Mutating a nanobody against a Chitinophaga DUF3006 domain-containing protein

Target sequence: MEQFTLDFDLDGKGYIVVVTPQTMPDGTIYNARLEDLDIRFLPAEDGSLLPVSTTGADPRLLNAIATRILERVNAKNRGKDMGSIP

Starting nanobody, numbered sequentially: QVQLVESGGGLVQAGGSLRLSCAASGFTVSSHSMGWYRQAPGKEREFVAAIKGGTGRTYYADSVKGRFTISRDNAKNTVYLQMNSLKPEDTAVYYCAVIPKYSSSSSSYDDYWGQGTQVTVSS

The two are predicted to dock like this:
Amino acid sequence: MEQFTLDFDLDGKGYIVVVTPQTMPDGTIYNARLEDLDIRFLPAEDGSLLPVSTTGADPRLLNAIATRILERVNAKNRGKDMGSIP
Amino acid sequence: QVQLVESGGGLVQAGGSLRLSCAASGFTVSSHSMGWYRQAPGKEREFVAAIKGGTGRTYYADSVKGRFTISRDNAKNTVYLQMNSLKPEDTAVYYCAVIPKYSSSSSSYDDYWGQGTQVTVSS
Repeated sequence: MEQFTLDFDLDGKGYIVVVTPQTMPDGTIYNARLEDLDIRFLPAEDGSLLPVSTTGADPRLLNAIATRILERVNAKNRGKDMGSIP
Repeated sequence: QVQLVESGGGLVQAGGSLRLSCAASGFTVSSHSMGWYRQAPGKEREFVAAIKGGTGRTYYADSVKGRFTISRDNAKNTVYLQMNSLKPEDTAVYYCAVIPKYSSSSSSYDDYWGQGTQVTVSS
């Protein structure tokens, strides 16, 4: 799956996060690169994304990334439902 | 209407340099985050570099750090990618793109990409 980039602000600080989707049988894992920090987000049963191995990361930042990954993915899925199947 | 036009690609020997340009119209490049991506034959498009709207902070893929520099010229409304110490594995079509700030409350989500410019690095 193609990498995509998130652009957002949190508490007056700007972030660029490069996300690498990894498709697995049980769902898609999202690997996020934030400067020198790598964060893995796993799909949960309720449709949320759960961060793992997040030494030192601010929980508000983790939630902002997870939320925006889902928003980006859901927006693409809505647009792709009209004929985006490969 | 938003348009992005890449130029500056070509054939270059390994170790050489190229400068890619992305001329933008329909918006102000300094107020948006801009990125360069590349796609080699048989591979998915991958992130290369970004410059954040406003602050101008730069971000790079590990594979290009120290060799590539993203910049912008606000007067020309143009984003650049200076590529030095080129390697055969840098061979790809390079795309300029606007990095959107997506919101779940918005029904419109547009990826604005240029047509791409081919970079070929010979050994």

Every structure and change in binding here is computed, not measured.

1. Q: In CDR3, Tyr102 packs on target Glu71 and Asp111 forms a salt bridge with target Arg72. Suppose we introduce Tyr102Leu/Asp111Ser: what happens to binding? A: Predicted binding stays put, so the starting design remains the current lead. Leu102 packs on target Arg68 and makes a backbone hydrogen bond with target Asp7, perhaps offsetting the lost salt bridge.

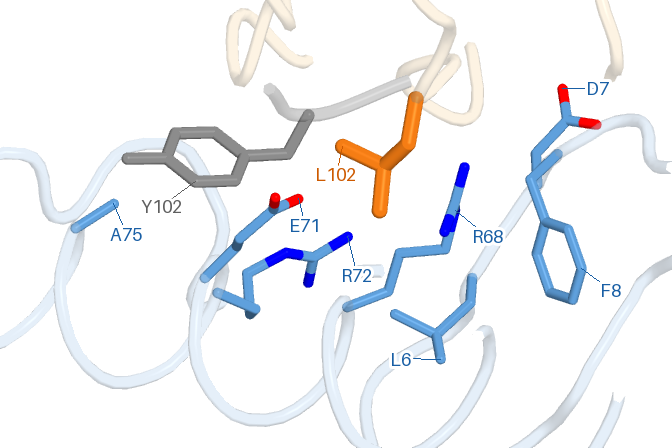
Tyr102Leu near target Asp7, Arg68 and Glu71, with the old side chain gray, the new one orange and target residues blue. Only one of the repeated predictions is pictured each time, with dashes for its possible hydrogen bonds; the text counts only contacts that most of the models share.

2. Q: CDR3's Tyr109 hydrogen-bonds to Arg72 and packs on Arg72 and Ala75 in the target's helix. How does Tyr109Leu alter the interaction? A: The modelled interaction is about as strong, and the mutation is not kept. Leucine finds no steady partner and the pose shifts; the contacts don't explain why this costs so little.

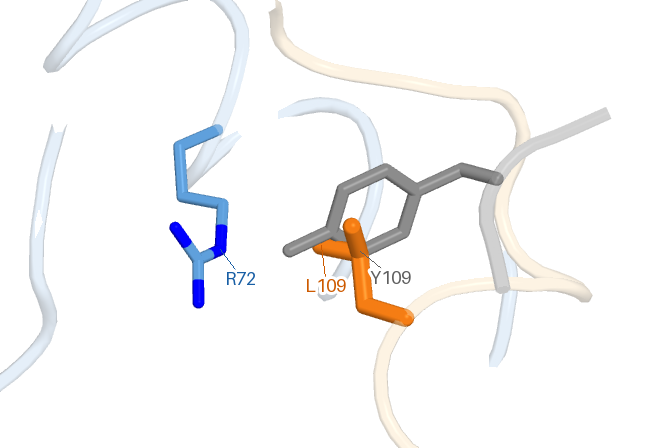
Tyr109Leu near target Arg72, with the old binder laid onto the new pose.

3. Q: CDR3's Asp110 has no steady target contact. What would you expect from Asp110Tyr? A: Expect stronger binding; this candidate becomes the current lead. Tyr110 packs on Ile85 and Pro86 in the target's C-terminal loop, and binder Tyr102 gains target Leu6. Covering nonpolar side chains with a ring probably outweighs losing binder Asp111's salt bridge.

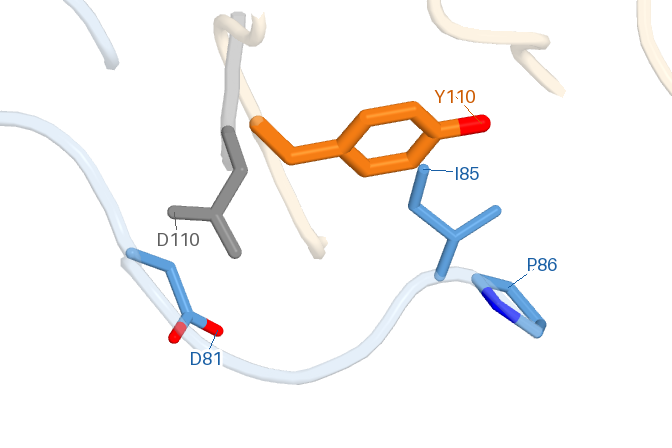
Asp110Tyr near target Asp81, Ile85 and Pro86.

4. Q: CDR3's Ile99 packs on Thr5 in a target strand. Would Ile99Ser tighten or loosen the grip? A: Loosen it greatly, by prediction, so Ile99 stays. No reliable binding arrangement emerges. Small, polar serine probably cannot supply the packing that holds CDR3 against the strand.

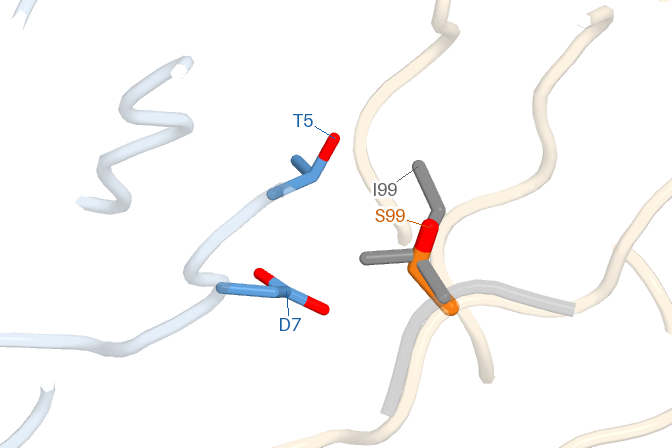
Ile99Ser near target Thr5 and Asp7.

5. Q: CDR2's Gly56 has no steady partner, Tyr102 contacts target Leu6, Asp7, Arg68 and Arg72, and Tyr109 contacts target Arg72, Ala75 and Lys80. What happens to binding with Gly56Asp/Tyr102Phe/Tyr109Leu? A: Predicted binding decreases, and the lead stands. Phe102 preserves tyrosine's contacts and Asp56 makes none, while Leu109 only grazes target Asp81 and binder Tyr110 loses target Ile85. Lost packing may matter, although Tyr109Leu alone was tolerated earlier.

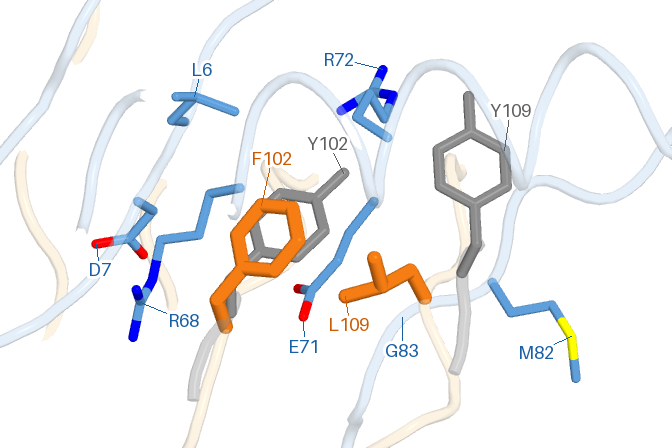
Tyr102Phe/Tyr109Leu near target Leu6, Arg68 and Arg72.

6. Q: CDR1's His32 packs on target Ile85, Tyr110 on Ile85 and Pro86, and Tyr102 on Leu6, Arg68 and Arg72. How does His32Tyr/Tyr102Gly/Tyr110Asp alter the interaction? A: The computed interaction is diminished, so none is kept. Gly102 retains only the backbone bond to target Asp7, Tyr32 and Asp110 hold nothing firmly, and the pose shifts. Stripping packing from both helix and loop is the likely cause.

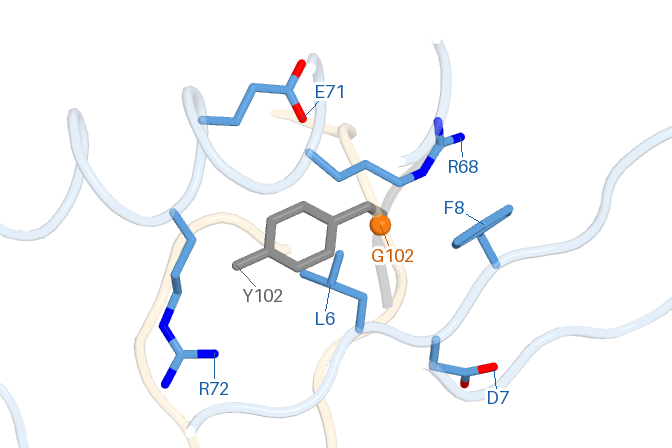
Tyr102Gly near target Leu6, Asp7, Arg68 and Arg72.

7. Q: In CDR3, Ser108 has no steady contact, Tyr109 lies on the target's helix, and Tyr112 packs on target Ile85 and hydrogen-bonds to Gly83's backbone. What would you expect from Ser108Asp/Tyr109Asn/Tyr112Ile? A: Expect weaker binding, leaving the lead in place. None of the new residues engages the target steadily. Two rings vanish without compensation, though we cannot apportion the blame.

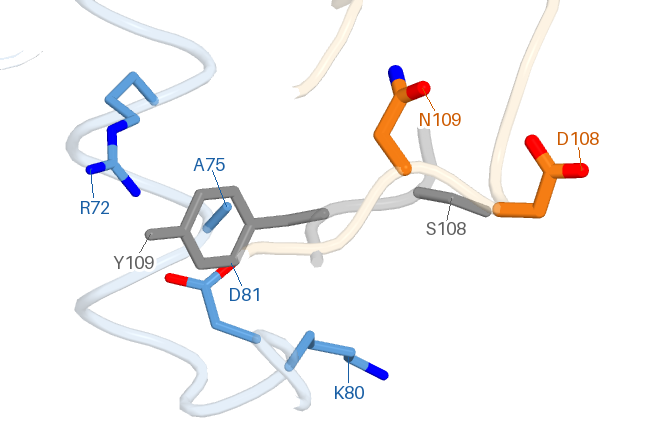
Ser108Asp/Tyr109Asn near target Arg72, Ala75 and Lys80.

8. Q: His32 and Tyr110 both touch target Ile85, and Tyr109 hydrogen-bonds to target Arg72. Would His32Met/Tyr109Phe/Tyr110Asp tighten or loosen the grip? A: Loosen it sharply in the model, and the candidate is dropped. Phe109 still packs on Arg72 but lacks the hydrogen-bonding hydroxyl, while Met32 and Asp110 have no lasting contacts. Undoing the helpful Asp110Tyr probably contributes.

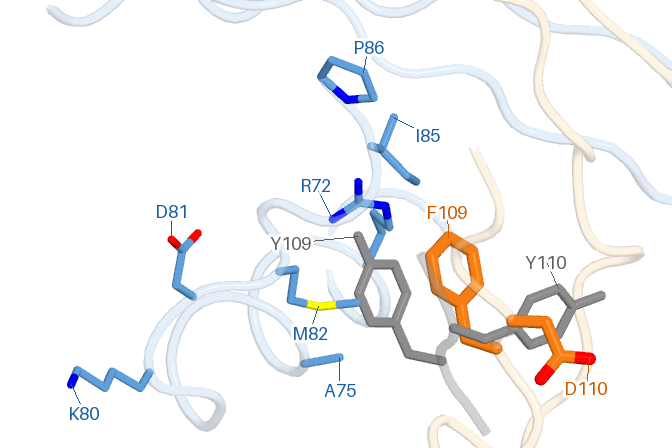
Tyr109Phe/Tyr110Asp near target Arg72, Ile85 and Pro86.

9. Q: Tyr109 lies against target Arg72, Ala75 and Lys80. If we introduce Tyr109Ser alone, what happens to binding? A: Binding is predicted to decrease, so tyrosine stays. Serine makes no steady contact, the pose shifts, and binder Tyr110 loses target Ile85. Since leucine was tolerated in the starting design, some bulk here may matter more than the ring itself.

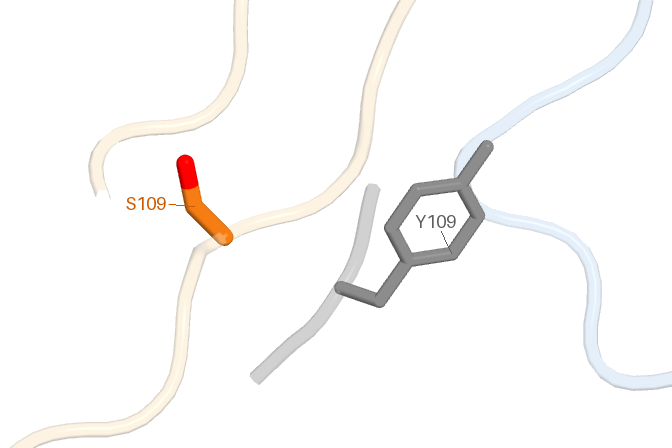
Tyr109Ser, with the old binder laid onto the new pose.

10. Q: CDR2's Lys52 forms salt bridges with target Asp7 and Asp9 and packs on Gly14, while Tyr109 meets the target's helix. How does Lys52Trp/Tyr109Asn alter the interaction? A: The predicted interaction is greatly diminished, with no dependable pose, and the lead stands. Bulky, neutral tryptophan cannot pair with two carboxylates, a plausible cause, but Asn109 may share responsibility.

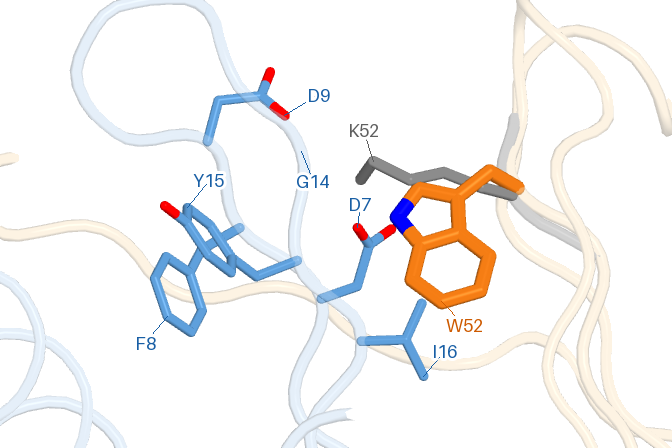
Lys52Trp near target Asp7, Asp9 and Gly14, with the variant laid onto the earlier design's pose.

11. Q: CDR2's Tyr59 packs on target Ile16, and Tyr112 contacts target Gly83 and Ile85. What would you expect from Tyr59Arg/Tyr112Phe? A: Expect weaker binding; neither is retained. Arg59 hydrogen-bonds to Ile16's backbone and packs on target Glu35, while Phe112 keeps Ile85 but loses the bond to Gly83. Either the missing ring on Ile16 or the missing hydroxyl could be responsible.

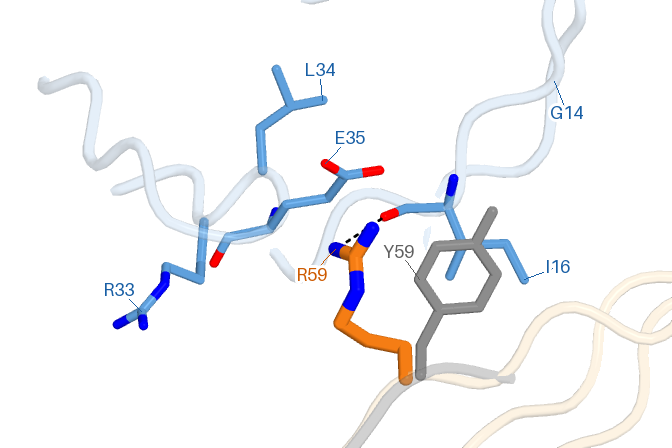
Tyr59Arg near target Ile16 and Glu35.

12. Q: In CDR3, Lys101 packs on target Asp7 and forms a salt bridge with Asp9, Tyr102 spans target strand and helix, and Ser104 brushes target Arg68. Would Lys101Tyr/Tyr102Asn/Ser104Gly tighten or loosen the grip? A: Tighten it, by prediction, making this the current lead. Tyr101 packs along target Asp7, Phe8 and Asp9, hydrogen-bonding to Asp9's side chain and backbone. Asn102 keeps the backbone bond to Asp7, both it and binder Ser103 hydrogen-bond to Arg68, and Gly104 merely skims the helix. This network probably repays the lost salt bridge, though no single mutation can be credited.

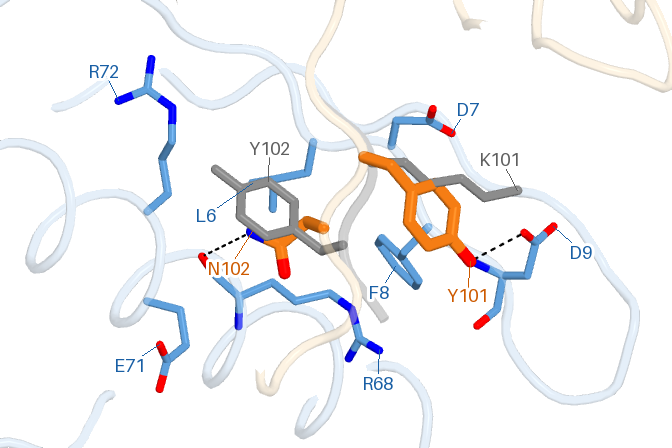
Lys101Tyr/Tyr102Asn near target Asp7, Phe8, Asp9 and Arg68.

13. Q: Ile99 packs on target Thr5, and Tyr101 contacts target Asp7 through Asp9. Suppose we introduce Ile99Trp/Tyr101Phe: what happens to binding? A: Modelled binding decreases, so both are discarded. Trp99 still touches Thr5, but Phe101 makes no hydrogen bonds to Asp9, and binder Val2, Phe27 and His32 lose target Ile85. The absent hydroxyl or tryptophan's bulk could explain it.

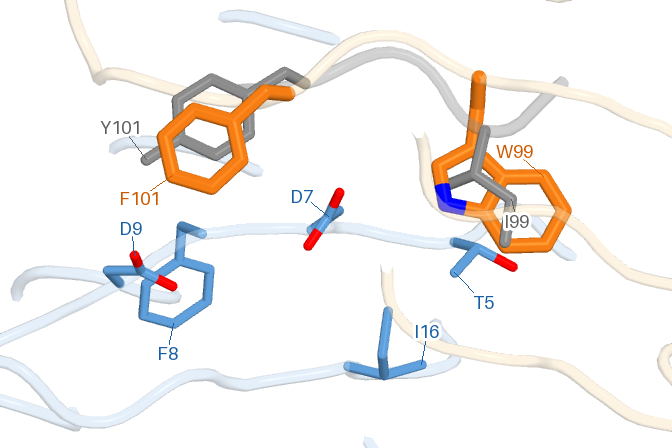
Ile99Trp/Tyr101Phe near target Thr5, Phe8 and Asp9.

14. Q: CDR3's Ser103 hydrogen-bonds through its backbone to target Arg68. How does Ser103Asp alter the interaction? A: The predicted strength is essentially unaltered, and serine stays. Asp103 keeps that bond without adding a salt bridge. A backbone contact presumably cares little about this side-chain swap.

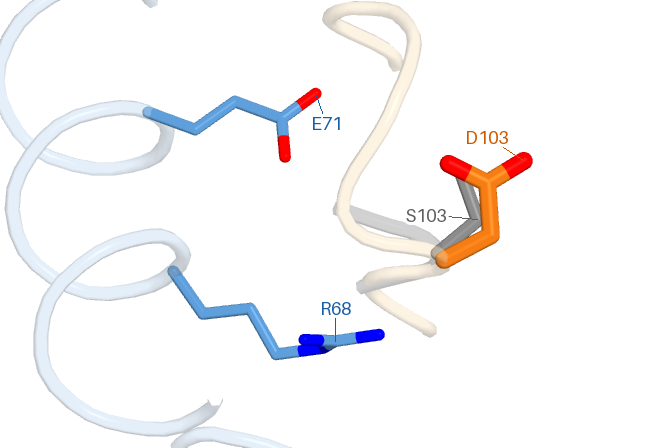
Ser103Asp near target Arg68 and Glu71.

15. Q: Tyr109 hydrogen-bonds to target Arg72 and packs on Arg72 and Ala75. What would you expect from Tyr109His? A: Expect roughly unchanged binding, and no new lead. His109 packs on target Arg72 and Lys80 and makes a backbone hydrogen bond with Gly83. The smaller ring apparently trades one set of contacts for a comparable one.

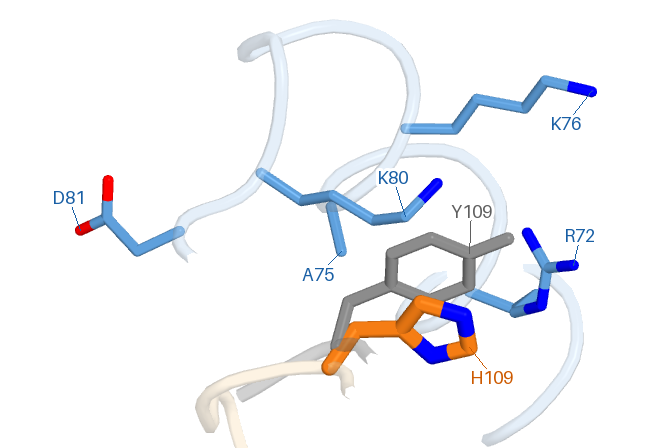
Tyr109His near target Arg72, Ala75 and Lys80.

16. Q: CDR2's Thr58 has no steady contact, and Asp111 now packs on target Met82. Would Thr58Ala/Asp111Arg tighten or loosen the grip? A: Tighten it, the model says, and this becomes the current lead. Arg111 hydrogen-bonds to target Gly83's backbone and packs along Gly83, Ser84 and Ile85. Binder Tyr37 gains target Pro86, while binder Val2, Phe27 and His32 release Ile85. Arginine's long reach probably suits this loop, though Ala58, still without contacts, could help indirectly.

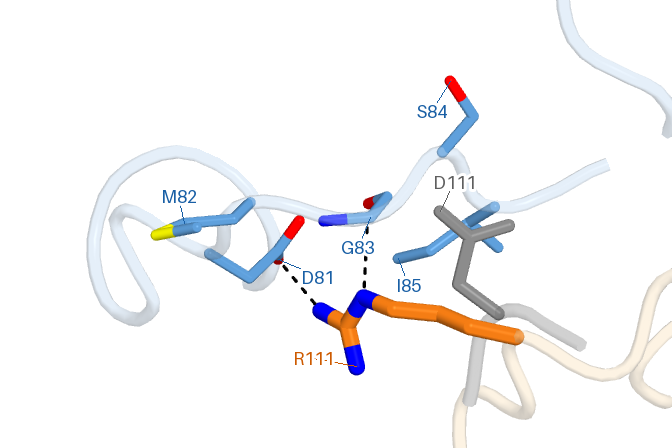
Asp111Arg near target Gly83, Ser84 and Ile85.

17. Q: CDR2's Arg57 forms a salt bridge with target Glu35, Gly104 skims the target's helix, and Tyr109 now contacts target Glu71, Arg72, Ala75 and Ile85. What happens to binding with Arg57Gln/Gly104Asn/Tyr109Arg? A: Predicted binding stays put, as does the lead. Gln57 only brushes Glu35, and Asn104 and Arg109 lack steady partners. The contacts don't explain this tolerance.

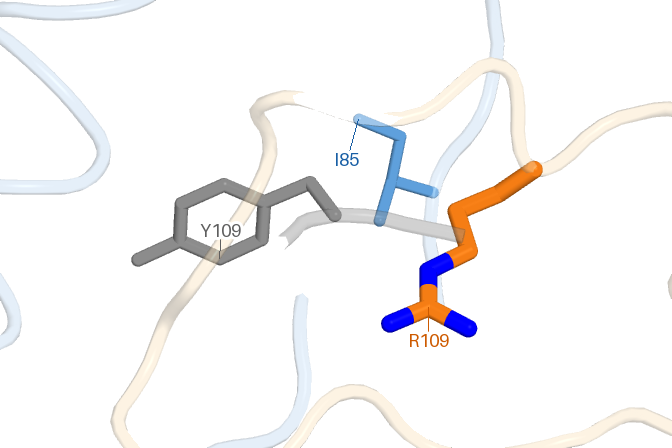
Tyr109Arg near target Ile85, with the old binder laid onto the new pose.

18. Q: CDR2's Gly54 has no steady target contact. How does Gly54Asn alter the interaction? A: The computed interaction is diminished, so glycine stays. Asn54 gains a hydrogen bond to target Asp9, but binder Arg111 loses its packing on target Gly83 and Ile85. Perhaps the added side chain strains CDR2 or nudges the binder.

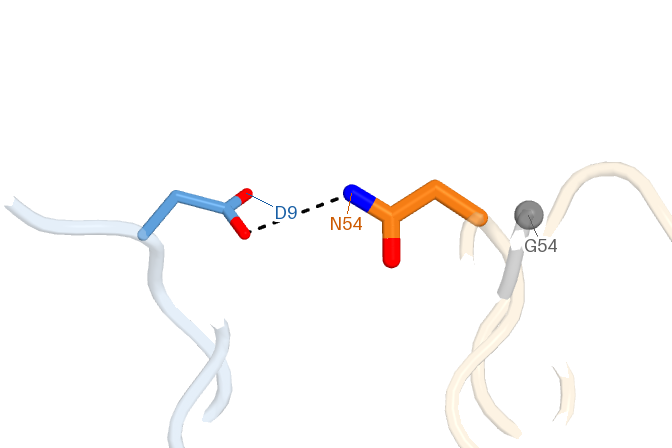
Gly54Asn near target Asp9.

The best design is candidate 16, predicted to bind far better than the start, with a confidently modelled interface. It carries Thr58Ala/Lys101Tyr/Tyr102Asn/Ser104Gly/Asp110Tyr/Asp111Arg.

Final sequence: QVQLVESGGGLVQAGGSLRLSCAASGFTVSSHSMGWYRQAPGKEREFVAAIKGGTGRAYYADSVKGRFTISRDNAKNTVYLQMNSLKPEDTAVYYCAVIPYNSGSSSSYYRYWGQGTQVTVSS

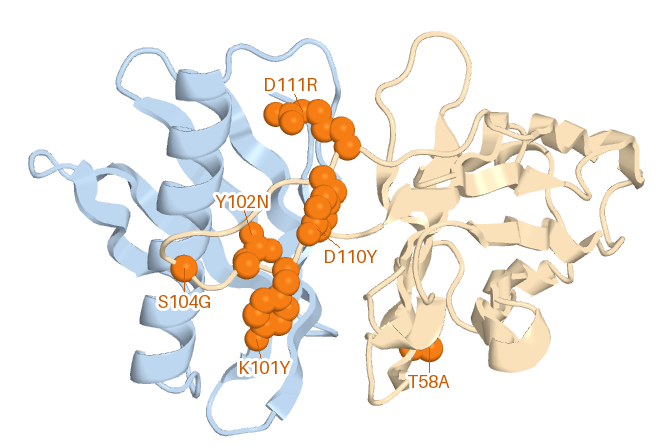
The final complex, with the target pale blue, the binder pale orange and side chains that differ from the start as orange spheres.

So what does this target want? Along its strands, the predictions favor isoleucine at binder position 99 against Thr5, a positive Lys52 beside Asp7 and Asp9, a hydrogen-bonding ring at 101 against Asp9, and Tyr59 over Ile16. Binder Ser33, Tyr37, Phe47 and Asp62 also contact the strands but were never varied.

At the target's helix, the predictions favor compact, polar Asn102, in company with Tyr101 and Gly104, linking target Asp7 to Arg68. Binder position 109 tolerates several sizeable side chains. At the target's C-terminal loop, they favor a long Arg111, supported by binder Pro100 and Trp113. Tyr110 helped when introduced, although it has no steady contact in the final model.

The predictions argue against serine at binder positions 99 or 109, asparagine at 54 and, less certainly because other mutations came with them, tryptophan at 52 or removing Tyr112.